# Mutating a nanobody against a MazF family protein

The target is a bacterial MazF family transcriptional regulator.

Target sequence: MELFRGDIYHIKFPYTFDSRYPDGKNKFVLVLQSGEYFEKYNTVSILLITSDDSEKNYETTVTIKQGTTRLRKESYVVCAQPYTVKKSLFDGNGYRGRLDSSVLDEVDEKLYIGLCMDSQNE

Starting nanobody, numbered sequentially along the chain: EVQLVESGGGVVQPGGSLRLSCAASGFTFSTFASYWYRQAAGIERELIASIFDDGSTYYVDSVKGRFTISRDNSENTMYLQMNSLRAEDTGLYYCASQRRPSPGSGRAEYYWGQGTLVTVSS

Folding the sequences together gives this model.
């Protein structure tokens, strides 16, 4: 299955640090990678998406407006903590839409900030 | 090469109905998320209805129950049926569509029509 940067999926996310979820926890995720270079890997980098509005106003959060994707609620991309997961967690039944380019540009900016890539003093 | 052309706008009395059309060339509606937006004078363009690749729909509360988004795959045309029109429905109505990028592209393409004017006046 081919994954595209900006796609949203519902997957069983491997929540390996909490014994209450031995098989993982269902999460919406944003795919960060696509292209020929990444087709050879069995893994992909993602960001978690939540509908918890306590996340709305953090500097490293991007809003997905209700109605622009198949997510039922206004949702938030948590950009400061990327994860790597197996591509085998993804299937077409989990697909929930794709972010537009302006929202993806915001994600890029928030990733840059969240990973401390904007350091001025090195 | 991709074009979206709206039609069906006009002047209508409160309580009346209109059906807007959005004809597409250069891509196929049935494989992409598609949208109706409207813009009233002095206000930012707002999403009012969505139809997704799986046929599911979204409506903002102000139009729910009065407006119906649909598509006809044989004509490659999307529609907005607007019933029980009100003065606040007056505005320029745009269709928009999103498609998945080609493999290797990191950006979704978003396409807009030119708009069709709807005026609801007594």
């Amino acid at each position: 299955m081919e994954l595209f940067r900006g796609d949203i999926y519902h997957i069983k996310f491997p929540y390996t640090f909490d014994s209450r979820y031995p098989d993982g926890k269902n999460k919406f995720v944003l795919v960060l990678q696509s292209g020929e270079y990444f087709e050879k890997y069995n893994t992909v980098s993602i960001l978690l998406i939540t509908s918890d509005d306590s996340e709305k106003n953090y500097e490293t959060t991007v809003t997905i407006k209700q109605g622009t994707t198949r997510l039922r609620k206004e949702s938030y991309v948590v950009c400061a903590q990327p994860y790597t997961v197996k591509k085998s967690l993804f299937d077409g039944n989990g697909y929930r839409g794709r972010l537009d380019s302006s929202v993806l540009d915001e994600v890029d900016e928030k990733l840059y900030i969240g990973l401390c890539m904007d350091s001025q003093n090195e | 090469e991709v074009q979206l052309v709206e039609s069906g706008g006009g002047v209508v009395q409160p309580g009346g109905s209109l059906r807007l059309s959005c004809a597409a060339s250069g891509f196929t509606f049935s494989t992409f998320a598609s949208y109706w937006y409207r813009q009233a004078a002095g206000i930012e363009r707002e999403l009012i209805a969505s139809i997704f690749d799986d046929g599911s729909t979204y409506y903002v509360d102000s139009v729910k129950g009065r407006f119906t988004i649909s598509r006809d795959n044989s004509e490659n045309t999307m529609y907005l049926q607007m019933n029980s029109l009100r003065a606040e429905d007056t505005g320029l109505y745009y269709c928009a569509s999103q498609r998945r990028p080609s493999p290797g592209s990191g950006r979704a393409e978003y396409y807009w029509g030119q708009g069709t004017l709807v005026t609801v006046s007594s």

All structures and binding effects described here are computed, not measured.

## 1. What do F to I at position 52 and R to N at position 107 do?

The nanobody's F52, in CDR2, rests against target T68, T69 and R70, while its R107, in CDR3, forms a salt bridge with target D105. Predicted binding is far weaker, and no reliable binding pose emerges. Losing either the ring or the charge could be responsible. The starting nanobody remains the working design, since only improvements carry forward.

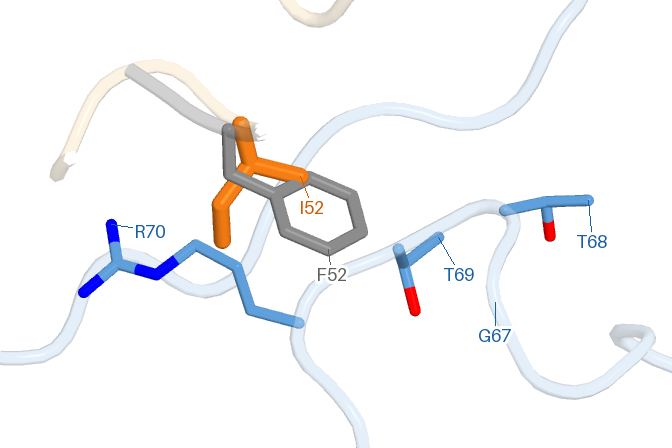
F to I at position 52, overlaid on the earlier pose, with the old side chain gray, the new one orange and target G67 through R70 blue. Dashes in these pictures mark polar contacts in a single prediction; the description keeps to bonds found in a majority of the models.

## 2. What about S to M at position 34?

The nanobody's S34, in CDR1, makes no consistent target contact. Predicted affinity decreases sharply, and the pose becomes uncertain. Contacts don't explain this, though methionine may crowd the nanobody's own structure.

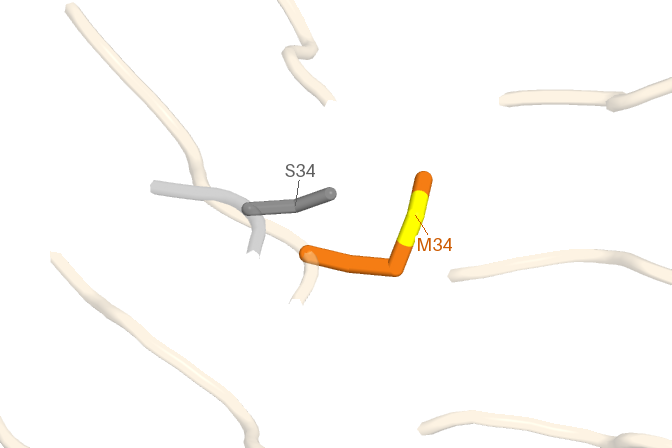
S to M at position 34, with no target residue nearby.

## 3. How do S to Q at position 50, F to Y at position 52 and A to D at position 108 fare?

On the nanobody, S50 hydrogen-bonds to the backbone of target G67, F52 covers target T68 through R70, and A108 touches target R98. The variant badly underperforms in silico and cannot be placed reliably. Larger side chains may not fit against the target loop, but no mutation is isolated.

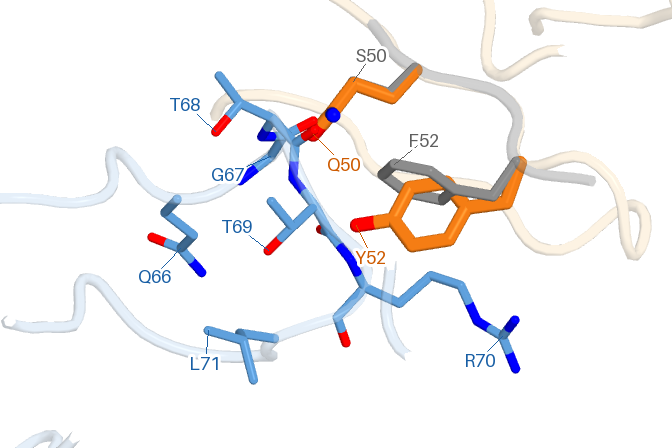
S to Q at position 50 and F to Y at position 52, overlaid on the earlier pose beside target Q66 through L71.

## 4. What follows from F to G at position 52, P to L at position 101 and R to Y at position 107?

Nanobody F52 lies along target T68 through R70, P101 meets target R98, and R107 pairs with target D105. Predicted affinity is much lower, with no dependable pose. Removing both an aromatic surface and a salt bridge plausibly costs too much.

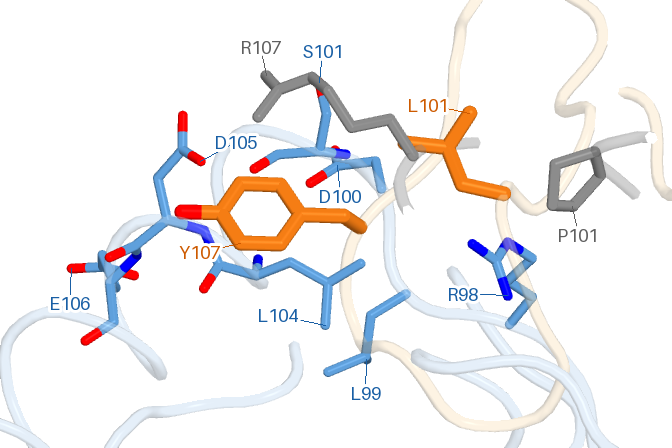
P to L at position 101 and R to Y at position 107, overlaid on the earlier pose near target R98 and D105.

## 5. What happens with Q to E at position 98 and G to S at position 106?

In CDR3, Q98 leans on target R98 and hydrogen-bonds to its backbone, while G106 grazes target R5 and S34. Predicted binding is far weaker, and the arrangement is unresolved. Glutamate lacks glutamine's hydrogen-bond donor and might repel target D100, though serine could also restrict the loop.

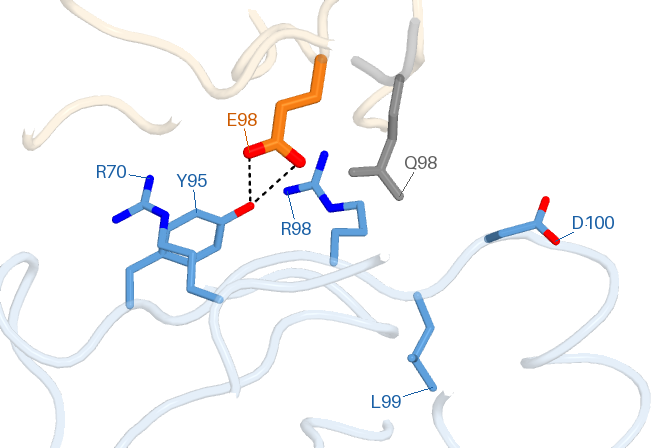
Q to E at position 98, near target R98, L99 and D100.

## 6. What does D to M at position 53 do?

The nanobody's D53 forms a salt bridge with target R70. Predicted affinity decreases steeply, leaving no convincing pose. Because this mutation comes alone, it suggests that a negative charge beside R70 matters.

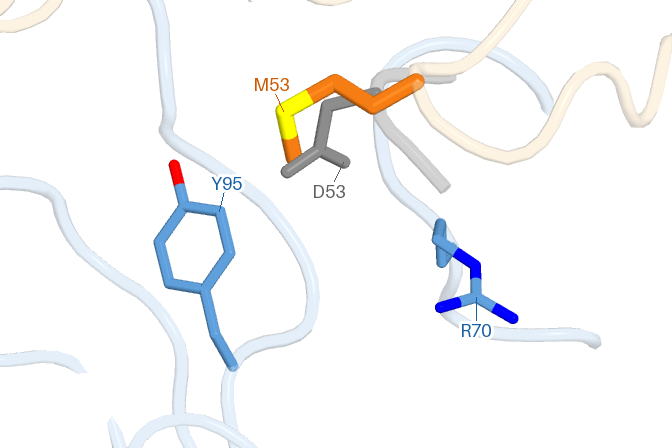
D to M at position 53, with target R70 and Y95.

## 7. How does F to I at position 29 fare?

The nanobody's F29, in CDR1, has no lasting contact with the target. Predicted binding is about the same. Isoleucine makes no steady contact either, so this hydrophobic swap seems tolerated. The working design keeps F29.

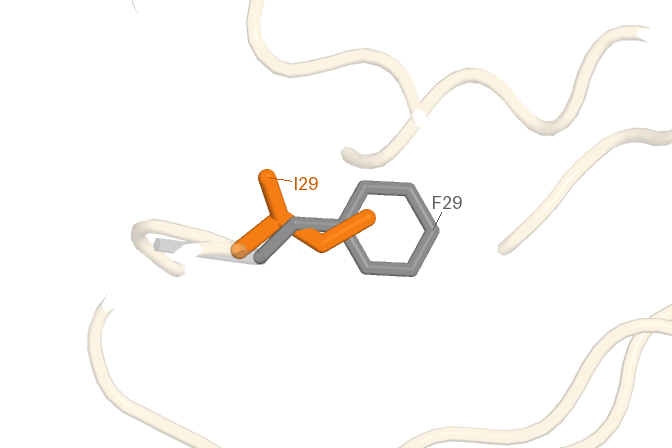
F to I at position 29, with no target residue in range.

## 8. What about R to V at position 100?

The nanobody's R100 only brushes target F4, D7 and R98. The variant underperforms in silico by a wide margin and has no settled pose. Such light contacts hardly explain the loss, but arginine may attract target D7 or help shape CDR3.

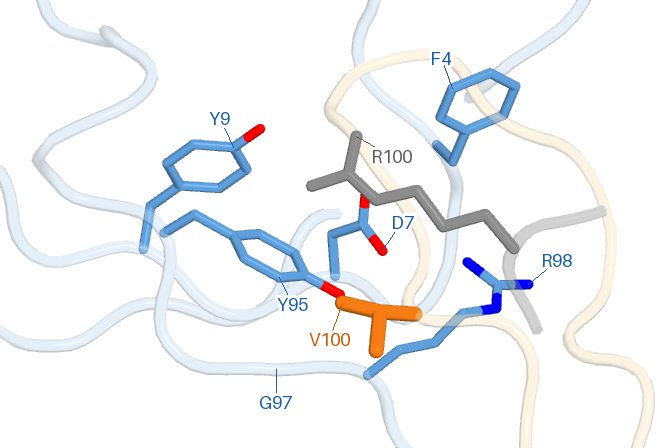
R to V at position 100, overlaid on the earlier pose near target F4, D7 and R98.

## 9. What comes of D to N at position 54, Y to N at position 58 and S to Y at position 105?

Nanobody D54 forms a salt bridge with target R70, Y58 lies against target Q66 and G67, and S105 skims target S34. Predicted affinity is far lower, and the complex is uncertain. The lost charge and lost ring are both plausible causes, as is added bulk in CDR3.

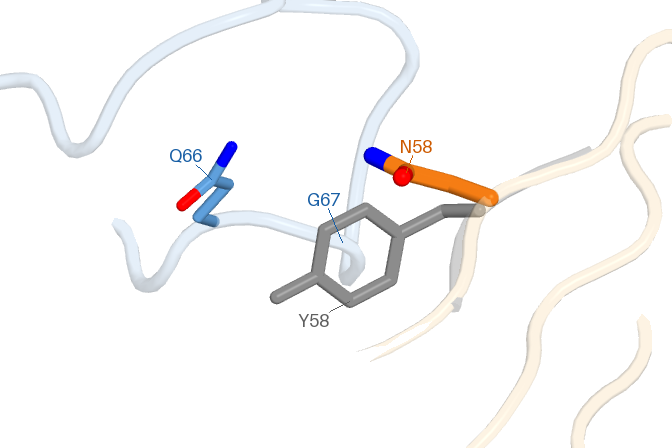
Y to N at position 58, overlaid on the earlier pose beside target Q66 and G67.

## 10. What do F to A at position 52, Q to Y at position 98 and P to L at position 103 do?

Nanobody F52 contacts target T68 through R70, Q98 hydrogen-bonds to target R98's backbone, and P103 has no regular partner. Predicted binding is much weaker, without a trustworthy pose. Alanine probably leaves a gap at the target loop, although the other mutations may contribute.

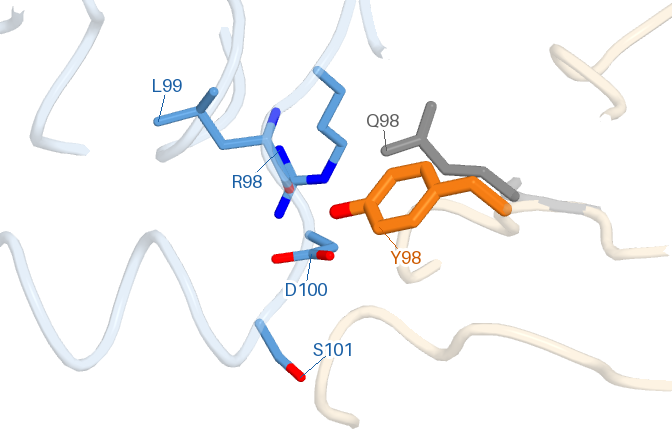
Q to Y at position 98, overlaid on the earlier pose near target R98 through S101.

## 11. How about S to Y at position 50 with Q to Y at position 98?

Both nanobody residues hydrogen-bond to the target's backbone, S50 at G67 and Q98 at R98. Predicted affinity decreases greatly, and no clear pose forms. One or both sites may lack room for an aromatic ring.

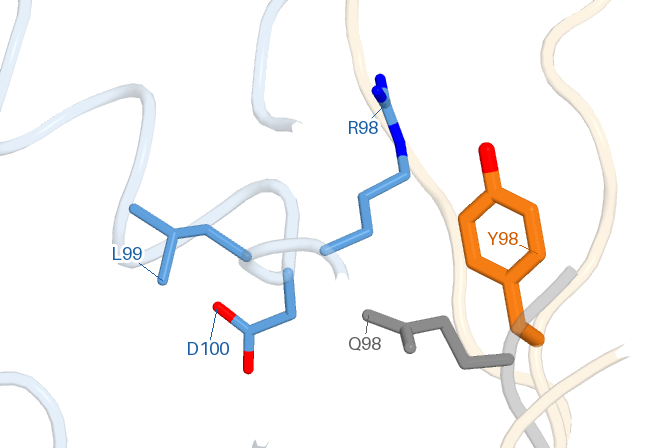
Q to Y at position 98, overlaid on the earlier pose beside target R98, L99 and D100.

## 12. What happens with S to I at position 56 and Y to N at position 110?

Nanobody S56 just reaches target R70, and Y110 rests on target D100. Predicted binding is stronger, and both mutations enter the working design. Neither new residue holds a steady target contact, and nanobody A108 loses its packing against target R98, so contacts don't explain the gain.

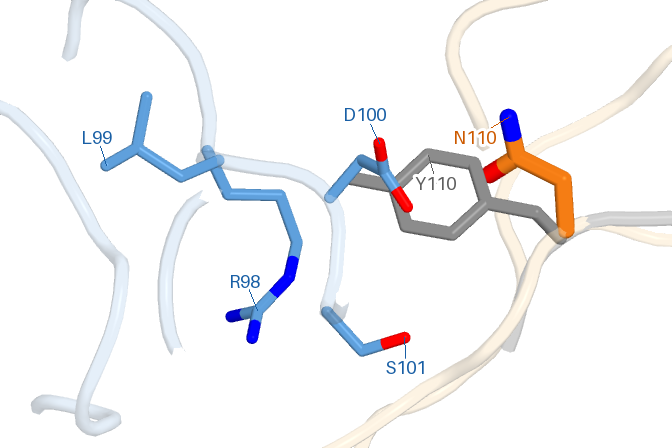
Y to N at position 110, with target R98 through S101.

## 13. What follows from D to A at position 54, Y to H at position 58 and P to I at position 101?

In the working design, D54 pairs with target R70, Y58 covers target Q66 and G67, and P101 touches target F4 and R98. The variant heavily underperforms in silico, with its placement in doubt. As in trial 9, positions 54 and 58 change together, so their likely costs cannot be separated.

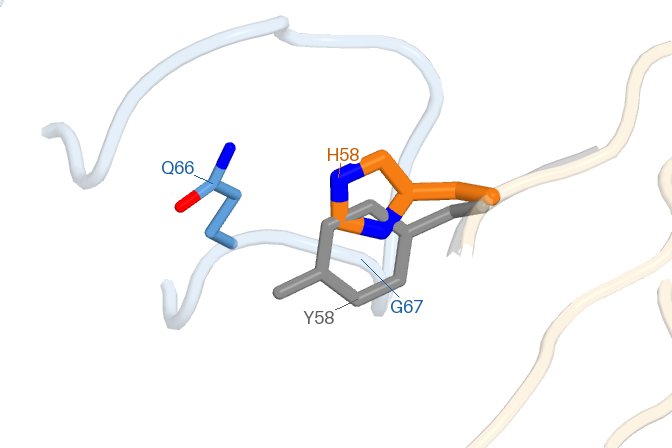
Y to H at position 58, overlaid on the earlier pose beside target Q66 and G67.

## 14. What does Y to T at position 35 do?

The nanobody's Y35, in CDR1, presses against target T68 and hydrogen-bonds to its backbone. Predicted affinity is much lower, and no reliable pose remains. Threonine keeps a hydroxyl but is probably too short to reach that backbone.

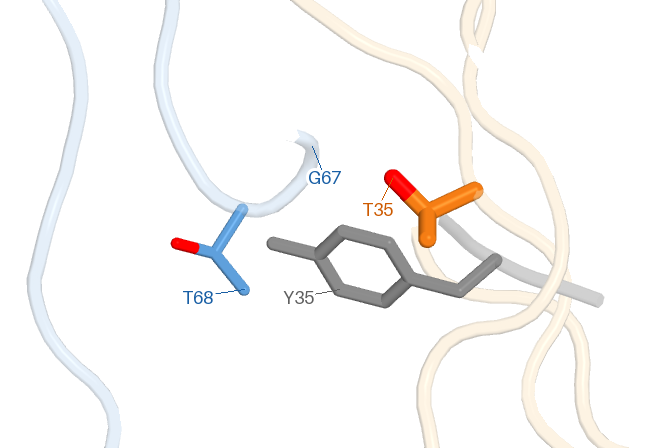
Y to T at position 35, with target G67 and T68.

## 15. How do Y to F at position 58, G to S at position 106 and A to G at position 108 fare?

Nanobody Y58 meets target Q66 and G67, G106 now hydrogen-bonds through its backbone to target R98, and A108 grazes target S101. Predicted binding is weaker. F58 preserves the ring's contacts, G108 brushes target R98, and nanobody R100 gains a salt bridge with target D7, but S106 loses the hydrogen bond. That suggests a cost in CDR3, without ruling out the missing tyrosine hydroxyl.

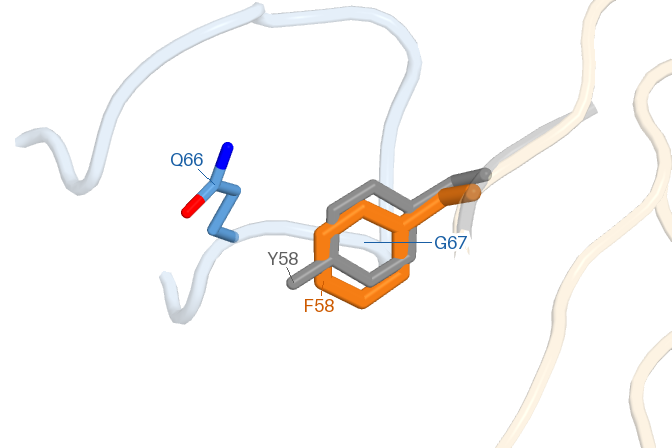
Y to F at position 58, with target Q66 and G67.

## 16. What comes of Y to N at position 58, G to S at position 104 and G to R at position 106?

Nanobody Y58 sits against target Q66 and G67, G104 skims target S34 and G35, and G106's backbone hydrogen-bonds to target R98. Predicted affinity decreases sharply, and the pose is unclear. Losing the ring may hurt, as may replacing glycines that let CDR3 bend.

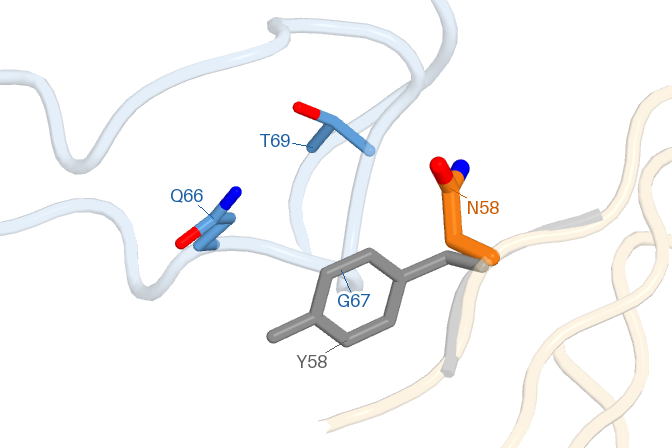
Y to N at position 58, overlaid on the earlier pose near target Q66, G67 and T69.

## 17. What about Q to L at position 98?

The nanobody's Q98 lies against target R98 and hydrogen-bonds to its backbone. The variant outperforms the working design in silico and replaces it. L98 gives up the hydrogen bond but nestles against target R98 and D100. Nanobody P101 loses its packing with target F4 and R98, while nanobody R100 engages F4 and forms a salt bridge with target D7, despite approaching the like-charged R98. Leucine may fit this surface better and let CDR3 resettle.

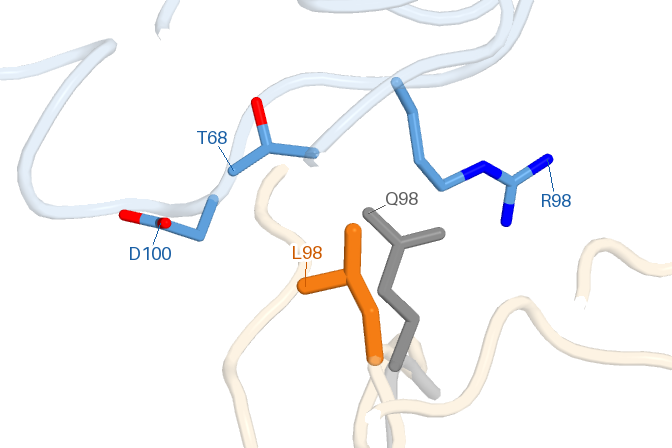
Q to L at position 98, with target T68, R98 and D100.

## 18. What do F to I at position 29, I to S at position 56 and N to Y at position 110 do?

Nanobody F29 and I56 have no consistent target contacts, and N110 only grazes target D100. Predicted affinity is higher, and all three mutations are kept. Y110 again rests on target D100, S56 brushes target R70, and I29 has no steady partner. Nanobody E109 gains a hydrogen bond to target S101, while F52 loses a contact with target G67.

This reverses trial 12, and I29 made little difference alone in trial 7, so these residues' effects may depend on their context, perhaps on L98.

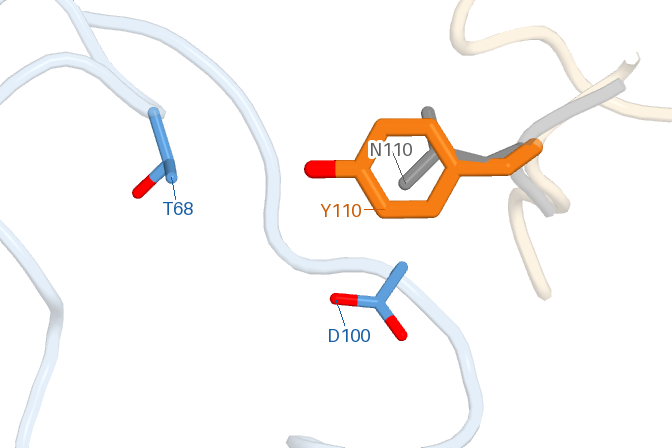
N to Y at position 110, with target T68 and D100.

## What this target wants from a binder

The best design comes from trial 18, and its predicted binding is far stronger than the starting nanobody's. It differs only by F to I at position 29 and Q to L at position 98.

Final sequence: EVQLVESGGGVVQPGGSLRLSCAASGFTISTFASYWYRQAAGIERELIASIFDDGSTYYVDSVKGRFTISRDNSENTMYLQMNSLRAEDTGLYYCASLRRPSPGSGRAEYYWGQGTLVTVSS

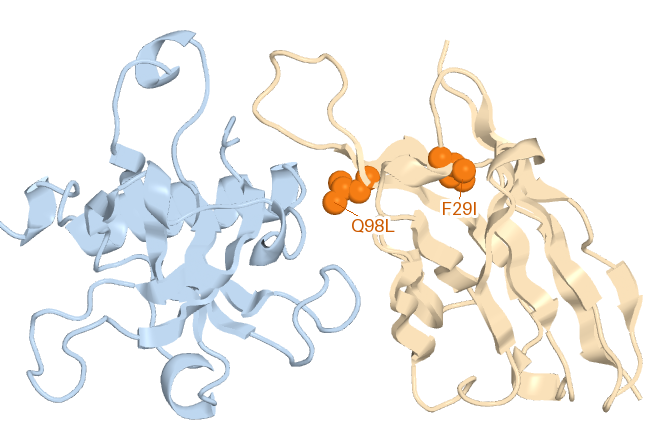
The final complex, with the target pale blue, the nanobody pale orange and side chains that differ from the start as orange spheres.

The predictions favor aromatic side chains at nanobody positions 35, 52 and 58 around the target's Q66 to R70 loop. Y35 and the small S50 hydrogen-bond to that loop's backbone, framework L47 touches target G67, and acidic D53 and D54 pair with target R70.

In CDR3, they favor leucine at position 98 against target R98 and D100, and arginine at position 100 reaching target F4, R5 and D7. The confidently modelled final interface also has nanobody R107 pairing with target D105, A108 and E109 hydrogen-bonding to target S101, and Y110 against target D100.

The predictions argue against removing the nanobody's charges at 53 or 100, shortening Y35, or putting methionine at 34. Replacing F52, Y58 or G106, enlarging S50, and placing tyrosine or glutamate at 98 also look unfavorable, though that evidence comes only from combined mutations.